Nanobody edits against a bacterial 2'-5' RNA ligase family protein

The target is a bacterial protein of the 2'-5' RNA ligase family, possibly a single domain of it.

Target sequence: MPPRKTHHTAVVVMPPEALWPPIQAIRARYDRQVRRWMPHINLLYPFRPPEAWPELLEPMAERIRPLLPFTVRLAEIRYFRHPSGRCTLWLAPEPAEALDALQRALLAVAPECDDVRRHRGGFTPHLSIGQAPDATTCVALQRALQQQWEPLTFPVTHVCLIWRHAPPDDVFRVGWEVGLEGIRPVNPPAT

Starting binder, a 122-residue nanobody: EVQLLESGGGEVQPGGSLRLSCAASGFTFSDDVMSWYRQAPGKQREWVSTILPDGPPLYAESVKGRFTISRDNAKNTLYLQMSSLRAEDTAVYYCAKGSRRGSYYKLPPDSWGQGTLVTVKP

The predicted pose of the binder on its target:
């Protein structure tokens, strides 16, 4: 039987908190998910439940260490169009290839957590910043935001294992950092 | 100088138990990350278990529920209690230590013992 997955956990890349203010200013206006999710790029979502994490940390660190560090640039705003006519706007991290390699290394440790590769066109790394109800609004918003957006850059030295409770205490929080230096507990979930 | 000396290996029947010990010296034992690794003949060394100074014990999926890592800081000794042993557990078992760097537990380990052989009869 394949291991259990849950939408209460994910493995993500997060920009440093110092870079959150310009991202969060946009998300406060346009992103329905701003309360529950910090700024993030999903690599594995849904992910394994917290009781599985003790067996995953060292293998994850081993697999991703040779791929780190690399620098991500968030300069371009793009969007996905959904069949409903709604869209999701997102910051396009560069280089996408480095994030793709990182995701593949993590996937080798948790191969059942392949949901982000099941999208049309495969894995597209993205940092969501909002939603729009239709194509006309989406195009206008993308143009307005792009015109005012100042690019951000940050080093990726680790990934974060994040977790939440069921509602009402359902804000994601960092449990562990896994990366170049090893592993670091931040606010690990009880297991 | 860091020294790690494993003991407690031997032959055992399938389903049996062994307790491995690792006597440590030359560093502040209570501050560092301690691990067990194993290497079967013809295979790469693989991670078995890690005990953090102030965090939970960590186990490879293949040994979870059967092996227990512990440490006695007063005796500077690391332990691995192995139970429900299987033929695939046959290996040389290594004690290893990693340093703490700031709030990170550094991986991979930077010091290794000479190992102790565990043989589980087929």
């Amino acid at each position: 039987m394949p291991p259990r997955k849950t939408h209460h956990t994910a493995v993500v890349v997060m920009p440093p908190e110092a870079l959150w203010p310009p991202i969060q200013a946009i998300r406060a206006r346009y992103d329905r998910q701003v309360r529950r999710w910090m700024p993030h790029i999903n690599l594995l979502y849904p992910f394994r439940p917290p009781e599985a994490w003790p067996e995953l940390l060292e293998p994850m660190a081993e697999r991703i260490r040779p791929l780190l560090p690399f620098t991500v640039r968030l300069a371009e705003i793009r969007y996905f169009r959904h069949p409903s006519g709604r869209c999701t706007l997102w910051l396009a991290p560069e280089p996408a290839e480095a994030l793709d390699a990182l995701q593949r290394a993590l996937l080798a440790v948790a191969p059942e957590c392949d949901d982000v590769r099941r999208h049309r066109g495969g894995f597209t790394p993205h940092l969501s910043i909002g939603q729009a109800p239709d194509a006309t609004t989406c195009v206008a918003l993308q143009r307005a935001l792009q015109q005012q957006w100042e690019p951000l850059t940050f080093p990726v030295t680790h990934v974060c294992l994040i977790w939440r409770h069921a509602p009402p205490d359902d804000v994601f929080r960092v449990g562990w950092e896994v990366g170049l230096e090893g592993i670091r507990p931040v606010n690990p979930p009880a297991t | 100088e860091v020294q790690l000396l494993e003991s407690g290996g031997g032959e055992v029947q399938p389903g049996g138990s062994l307790r491995l010990s690792c006597a440590a010296s030359g560093f502040t034992f209570s501050d560092d990350v301690m691990s067990w690794y194993r290497q079967a003949p013809g295979k790469q060394r693989e991670w078995v278990s890690t005990i953090l100074p102030d965090g939970p014990p960590l186990y490879a999926e293949s040994v979870k529920g059967r092996f227990t890592i512990s440490r006695d800081n007063a005796k500077n000794t690391l332990y691995l209690q192995m139970s429900s042993l299987r033929a695939e557990d046959t290996a040389v078992y290594y004690c290893a230590k990693g340093s703490r760097r700031g709030s990170y537990y550094k991986l991979p380990p930077d010091s290794w013992g000479q190992g102790t052989l565990v043989t589980v009869k087929p």

The target site combines a helical stretch around P54, E55, L57 and E58 with a strand and loop region around E177, E181, I183, R184 and P185. It is rich in glutamates, with nonpolar patches between them. Numbering runs sequentially along each chain and follows no antibody scheme. All structures and binding outcomes here come from computation, not experiment. Each step edits the working design, meaning the best one so far.

1. Y105F removes the hydroxyl from a CDR3 tyrosine that rests on target I183 and P185 and shares a backbone hydrogen bond with I183. Carrying Y105F, the binder is predicted to bind far worse than the starting design. No reliable pose emerges, which the tyrosine's contacts do not readily explain. Y105 stays.

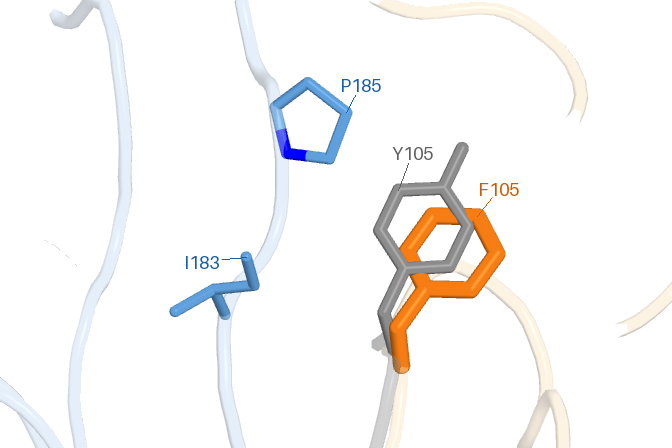
Y105F beside target I183 and P185, with the old side chain gray, the new one orange and target residues blue. In every panel, a dashed line is a polar contact in that particular model; the description keeps to bonds found in a majority of the models.

2. L58V shortens a CDR2 leucine lying against target P54 and L57. Incorporating it is expected to reduce affinity sharply. The binder can no longer be placed with confidence, perhaps because valine cannot reach this nonpolar patch. The edit is dropped.

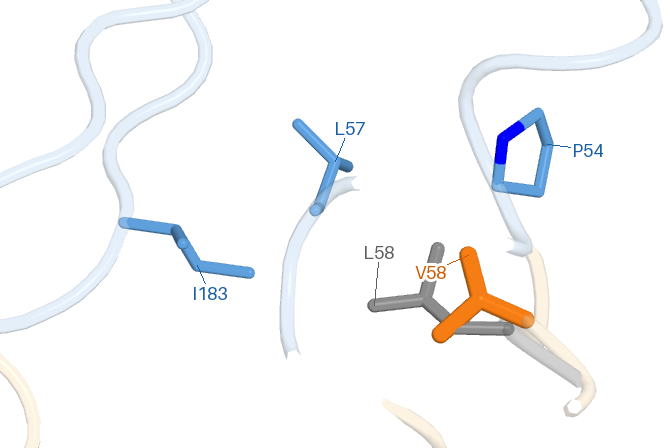
L58V laid onto the earlier pose, with target P54, L57 and I183.

3. Y104R replaces a CDR3 tyrosine that hydrogen-bonds to target E177 and lies along E181, G182, I183 and R184. Under Y104R, modelled affinity moves steeply downward. The pose changes, and the arginine finds no steady partner. Positive charge apparently cannot substitute for the tyrosine's fit, even near glutamates. Y104 stays.

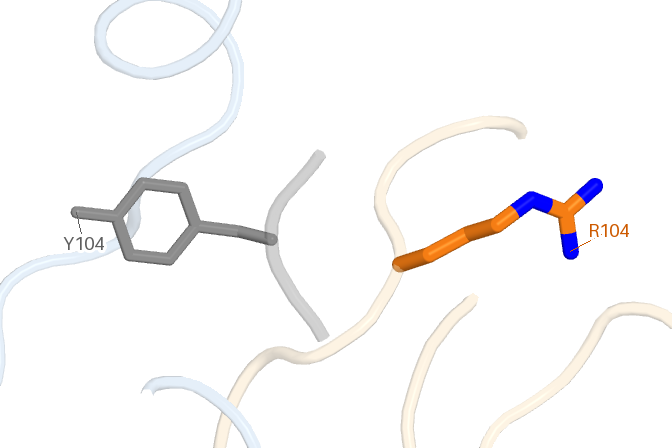
Y104R with the old binder laid onto the new pose and no target residue close enough to draw.

4. K106A trims a CDR3 lysine that only grazes target E181. The variant is predicted to show much weaker binding than the working design and is set aside. Its pose is uncertain. So faint a contact hardly explains the loss, though the charge may help attract this acidic surface.

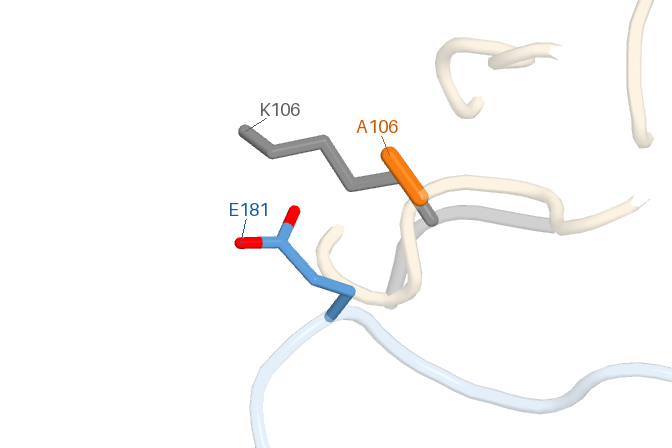
K106A laid onto the earlier pose, with target E181.

5. L58D puts a carboxylate where the binder's leucine meets target P54 and L57. If it is introduced, the computed verdict is severe impairment. No dependable pose is found. Aspartate probably sacrifices nonpolar packing while bringing negative charge toward an acidic helix. L58 stays.

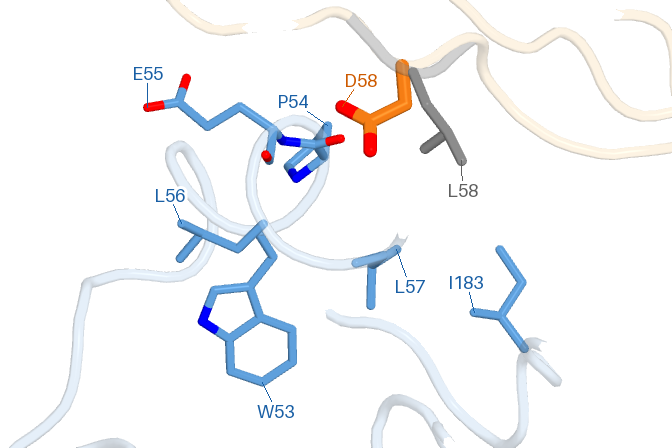
L58D laid onto the earlier pose, with target W53 through L57 and I183.

6. R101K exchanges one basic residue for another in CDR3, where arginine forms a salt bridge with target E181. The edit seems to enhance predicted affinity and enters the working design. Lysine keeps the same bridge, so the contacts leave the gain unexplained. Its smaller charged group may be easier to accommodate.

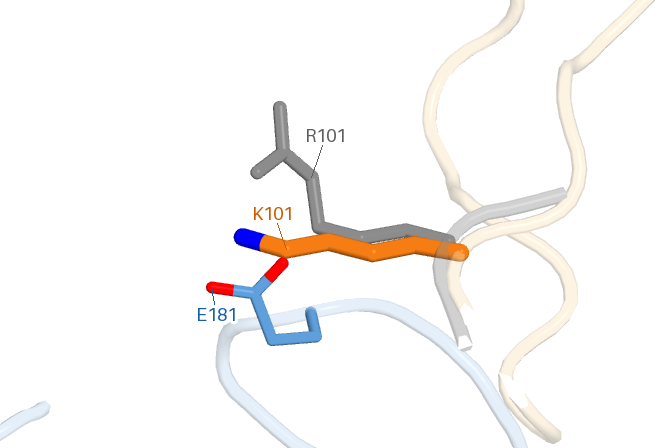
R101K beside target E181.

7. Y105F is now made alongside K101, with the binder's tyrosine still on target I183 and P185. Carrying it, the binder is modelled to bind worse than the working design. Phenylalanine preserves that packing and the backbone bond to I183. The hydroxyl seems to contribute something these contacts do not show, and Y105 is retained.

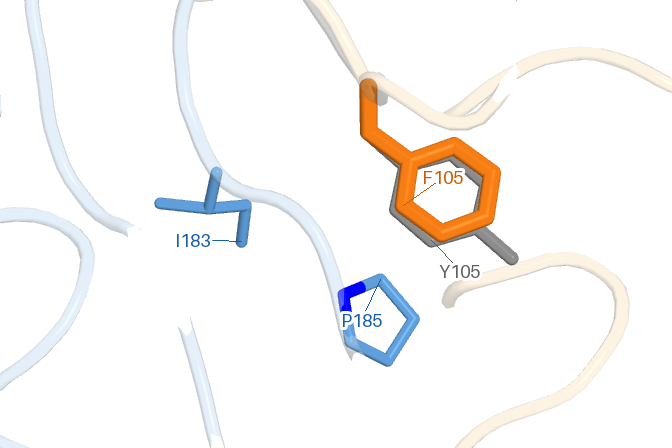
Y105F beside target I183 and P185.

8. Y105T swaps the same ring, over target I183 and P185, for a small branched side chain bearing a hydroxyl. Incorporating it is predicted to reduce affinity greatly. The model settles on no convincing pose, suggesting that a hydroxyl without the ring is insufficient. The edit is dropped.

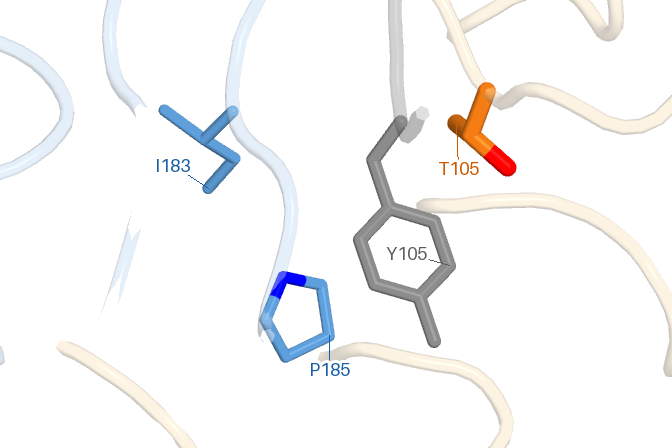
Y105T laid onto the earlier pose, with target I183 and P185.

9. Y59K replaces a CDR2 tyrosine that just brushes target P54 and E55. Under this edit, computed affinity moves upward, and K59 joins K101 in the working design. The lysine's backbone hydrogen-bonds to that of target P54. Because this bond involves no side chain, the benefit may be indirect, through closer seating of the backbone or general attraction to the acidic helix.

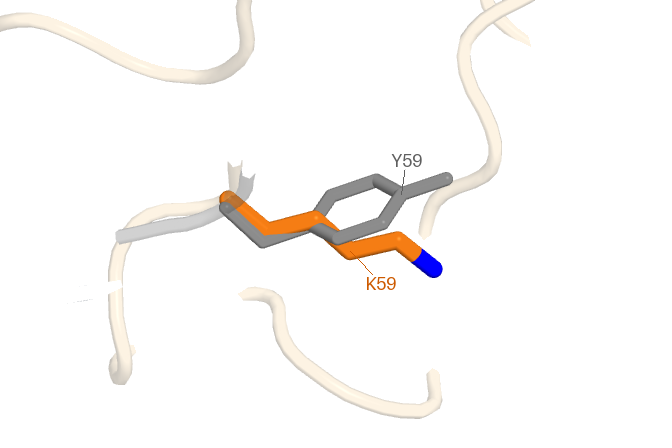
Y59K, with no target residue near enough to draw.

10. Y104V puts a short nonpolar residue in place of the tyrosine that bonds to target E177 and covers E181 through R184. The variant is expected to show far weaker binding than the working design and is discarded. The binder sits differently, with no lasting contact from valine, which probably lacks both the reach and the polar tip used here.

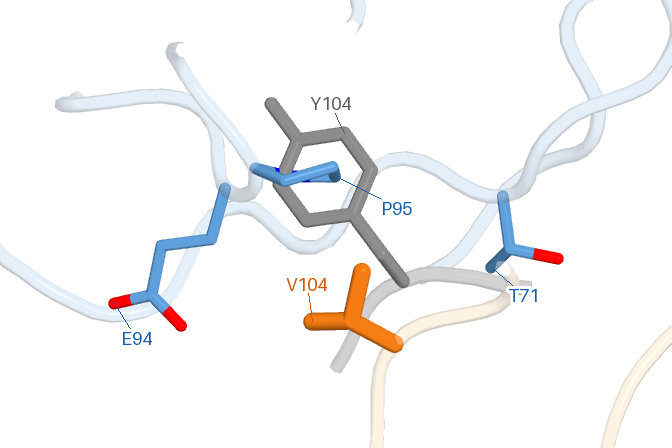
Y104V with the old binder laid onto the new pose, showing target T71, E94 and P95.

11. S103Y enlarges a CDR3 serine that sits against target R184. With it introduced, the predicted verdict is major impairment. No trustworthy pose remains, possibly because the ring crowds the target or distorts the loop carrying binder Y104 and Y105. S103 stays.

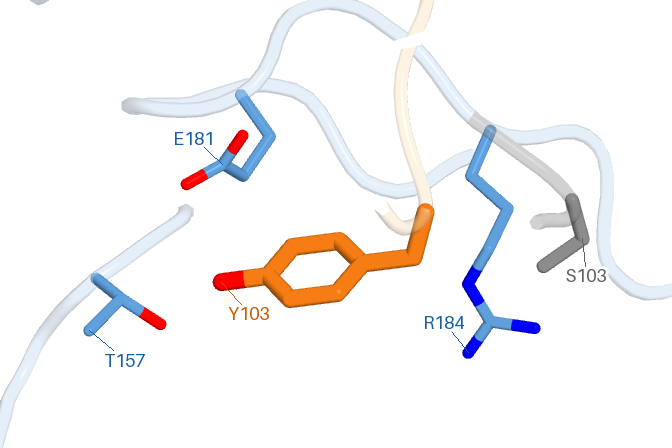
S103Y laid onto the earlier pose, with target T157, E181 and R184.

12. K106Y replaces a binder lysine that, in the current working design, forms a salt bridge with target E181. The edit seems to diminish modelled affinity and is not kept. Tyrosine leans on target R65, and binder L52 gains contact with target W176. However, the bridge disappears, as do hydrogen bonds from binder Y37, W47 and T50 to target E58. The new packing apparently does not repay these polar losses.

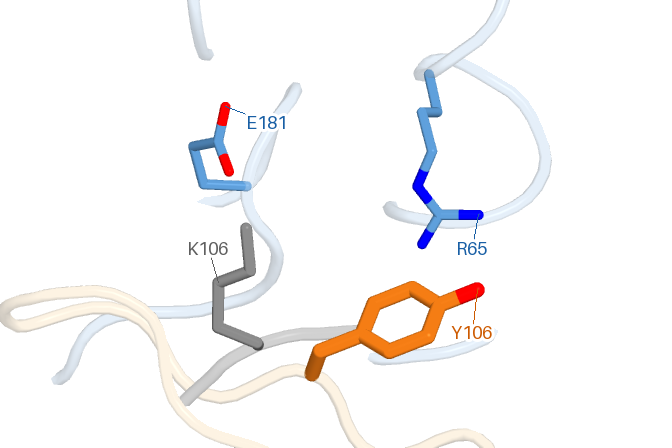
K106Y with target R65 and E181.

13. Y104G removes the binder side chain that reaches target E177 and spans E181 through R184. Carrying it, the binder is predicted to bind far worse than the working design. It adopts another pose, with the glycine backbone hydrogen-bonded to target Q148, outside the original site. Lost packing and a more flexible loop may both contribute. Y104 stays.

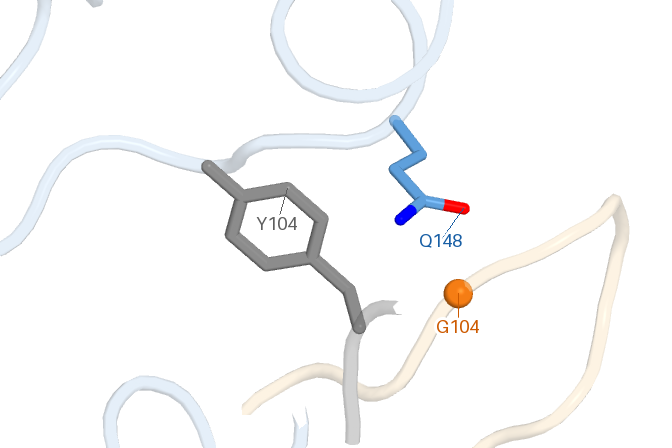
Y104G with the old binder laid onto the new pose, showing target Q148.

14. Y105I substitutes a branched aliphatic residue for the ring on target I183 and P185. Incorporating it is expected to reduce affinity substantially. Isoleucine keeps the packing and backbone bond with target I183 but misses P185, and binder K59 loses its bond to target P54. The ring may help seat the binder across both halves of the site. The edit is dropped.

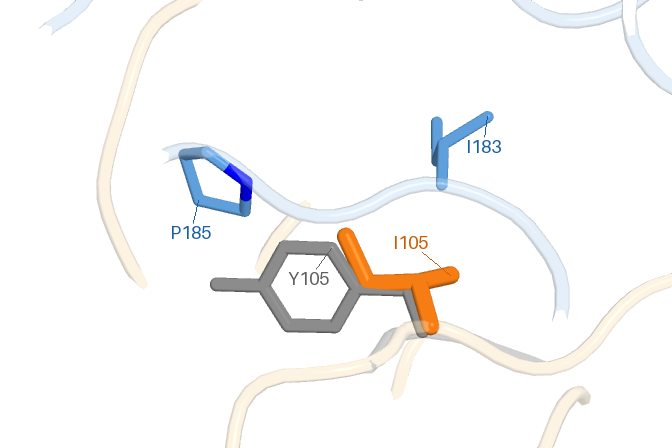
Y105I beside target I183 and P185.

15. L107Y enlarges a CDR3 leucine that nestles against target E58, G182 and I183 while its backbone hydrogen-bonds to target R65. Under this edit, predicted affinity falls a long way. The pose becomes unreliable, plausibly because tyrosine is too large for the space between helix and strand. L107 stays.

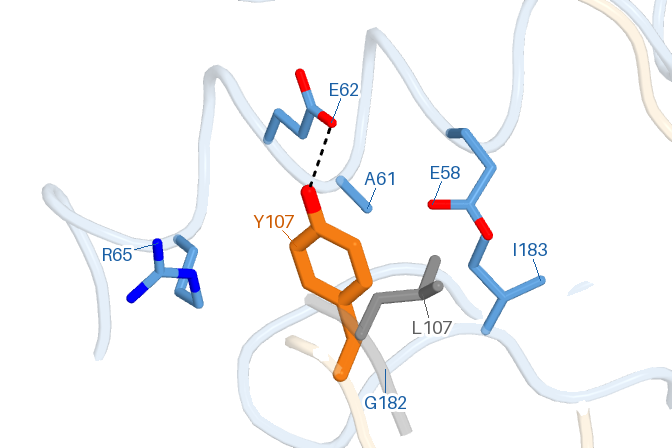
L107Y among target E58, A61, E62, R65, G182 and I183.

16. Y104L keeps a sizeable nonpolar side chain where tyrosine lies along target E181 through R184 and bonds to E177. The variant is computed to show much weaker binding than the working design and is set aside. No clear placement emerges. Leucine has neither a flat ring nor a hydroxyl, so hydrophobic bulk alone appears inadequate.

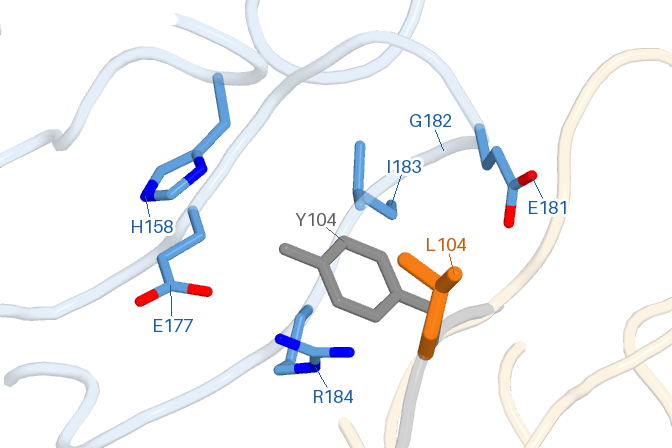
Y104L with target H158, E177 and E181 through R184.

17. Y104R is now made alongside K59 and K101, with the binder's tyrosine still engaging target E177 and E181 through R184. If it is introduced here, the modelled verdict is severe impairment. This time no pose is well supported. The added lysines evidently do not make arginine an adequate substitute, and Y104 stays.

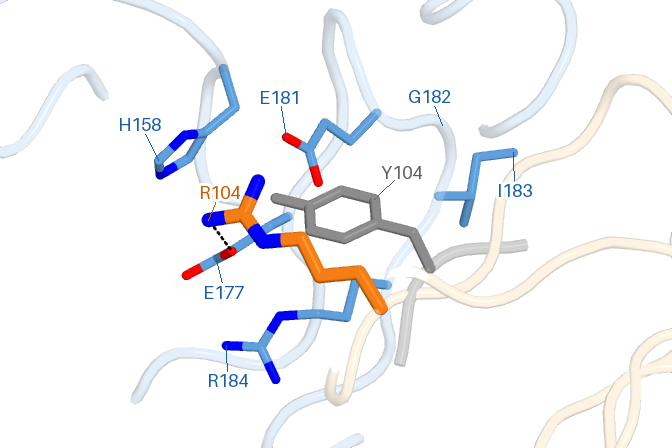
Y104R with target H158, E177 and E181 through R184.

18. P108R replaces a CDR3 proline that rests against target R65. The edit seems to enhance computed affinity and is carried forward. Arginine forms a salt bridge with target E62, and its backbone hydrogen-bonds to target E58. Binder Y37 and W47 lose their hydrogen bonds to E58, W47 shifts its packing from E58 to target P54 and E55, and binder L52 meets target W176. The likely gain combines a well-placed charge with a backbone NH that proline lacks, though this step cannot separate them from the wider rearrangement.

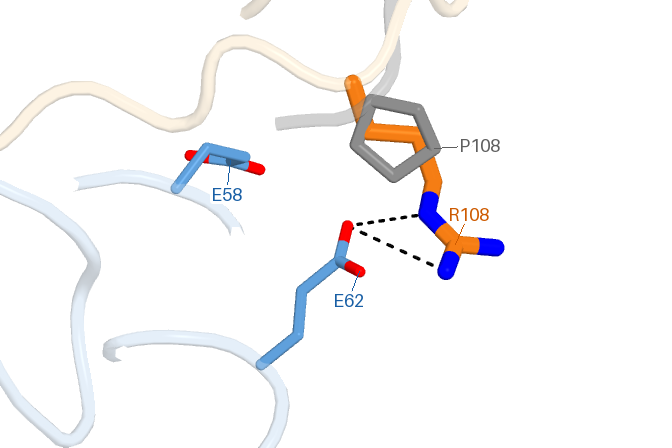
P108R with the old binder laid onto the new pose, showing target E58 and E62.

The best design overall carries Y59K, R101K and P108R. It is predicted to bind far better than the start, and its interface is modelled with confidence.

Final sequence: EVQLLESGGGEVQPGGSLRLSCAASGFTFSDDVMSWYRQAPGKQREWVSTILPDGPPLKAESVKGRFTISRDNAKNTLYLQMSSLRAEDTAVYYCAKGSRKGSYYKLRPDSWGQGTLVTVKP

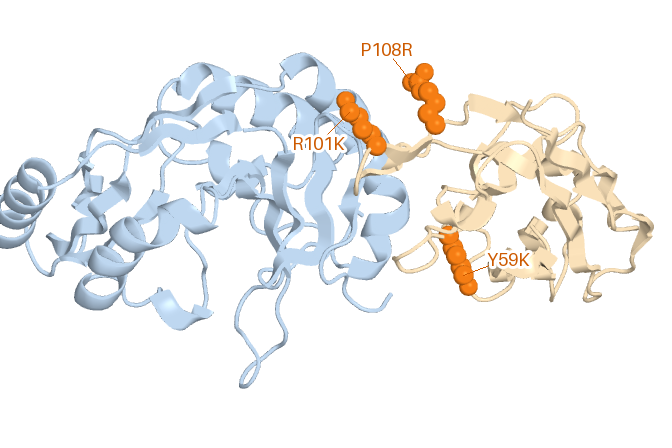
The whole final complex, with the target pale blue, the binder pale orange and side chains that differ from the start as orange spheres.

The predictions favor a binder whose CDR3 fits closely along the target strand around I183. Binder position 104 calls for tyrosine, which bonds to target E177 and covers E181 through R184. Position 105 also favors tyrosine, with its backbone paired to target I183 and its ring on P185. A small serine at 103 suits target R184, and leucine at 107 fits between target E58 and I183. Outside CDR3, binder L58 supplies nonpolar contact with target P54, L57 and W176, supported by binder W47 on the helix and by binder L52 and P56 around target W176.

Around this core, the predictions favor positive charge at particular binder positions: lysines at 101 and 106 near target E181, arginine at 108 facing target E62, and lysine at 59. They disfavor every tested replacement of either CDR3 tyrosine, including arginine at 104 and the conservative phenylalanine at 105. They also argue against a shorter or acidic residue at 58, a bulky ring at 103 or 107, and removing the charge at 106.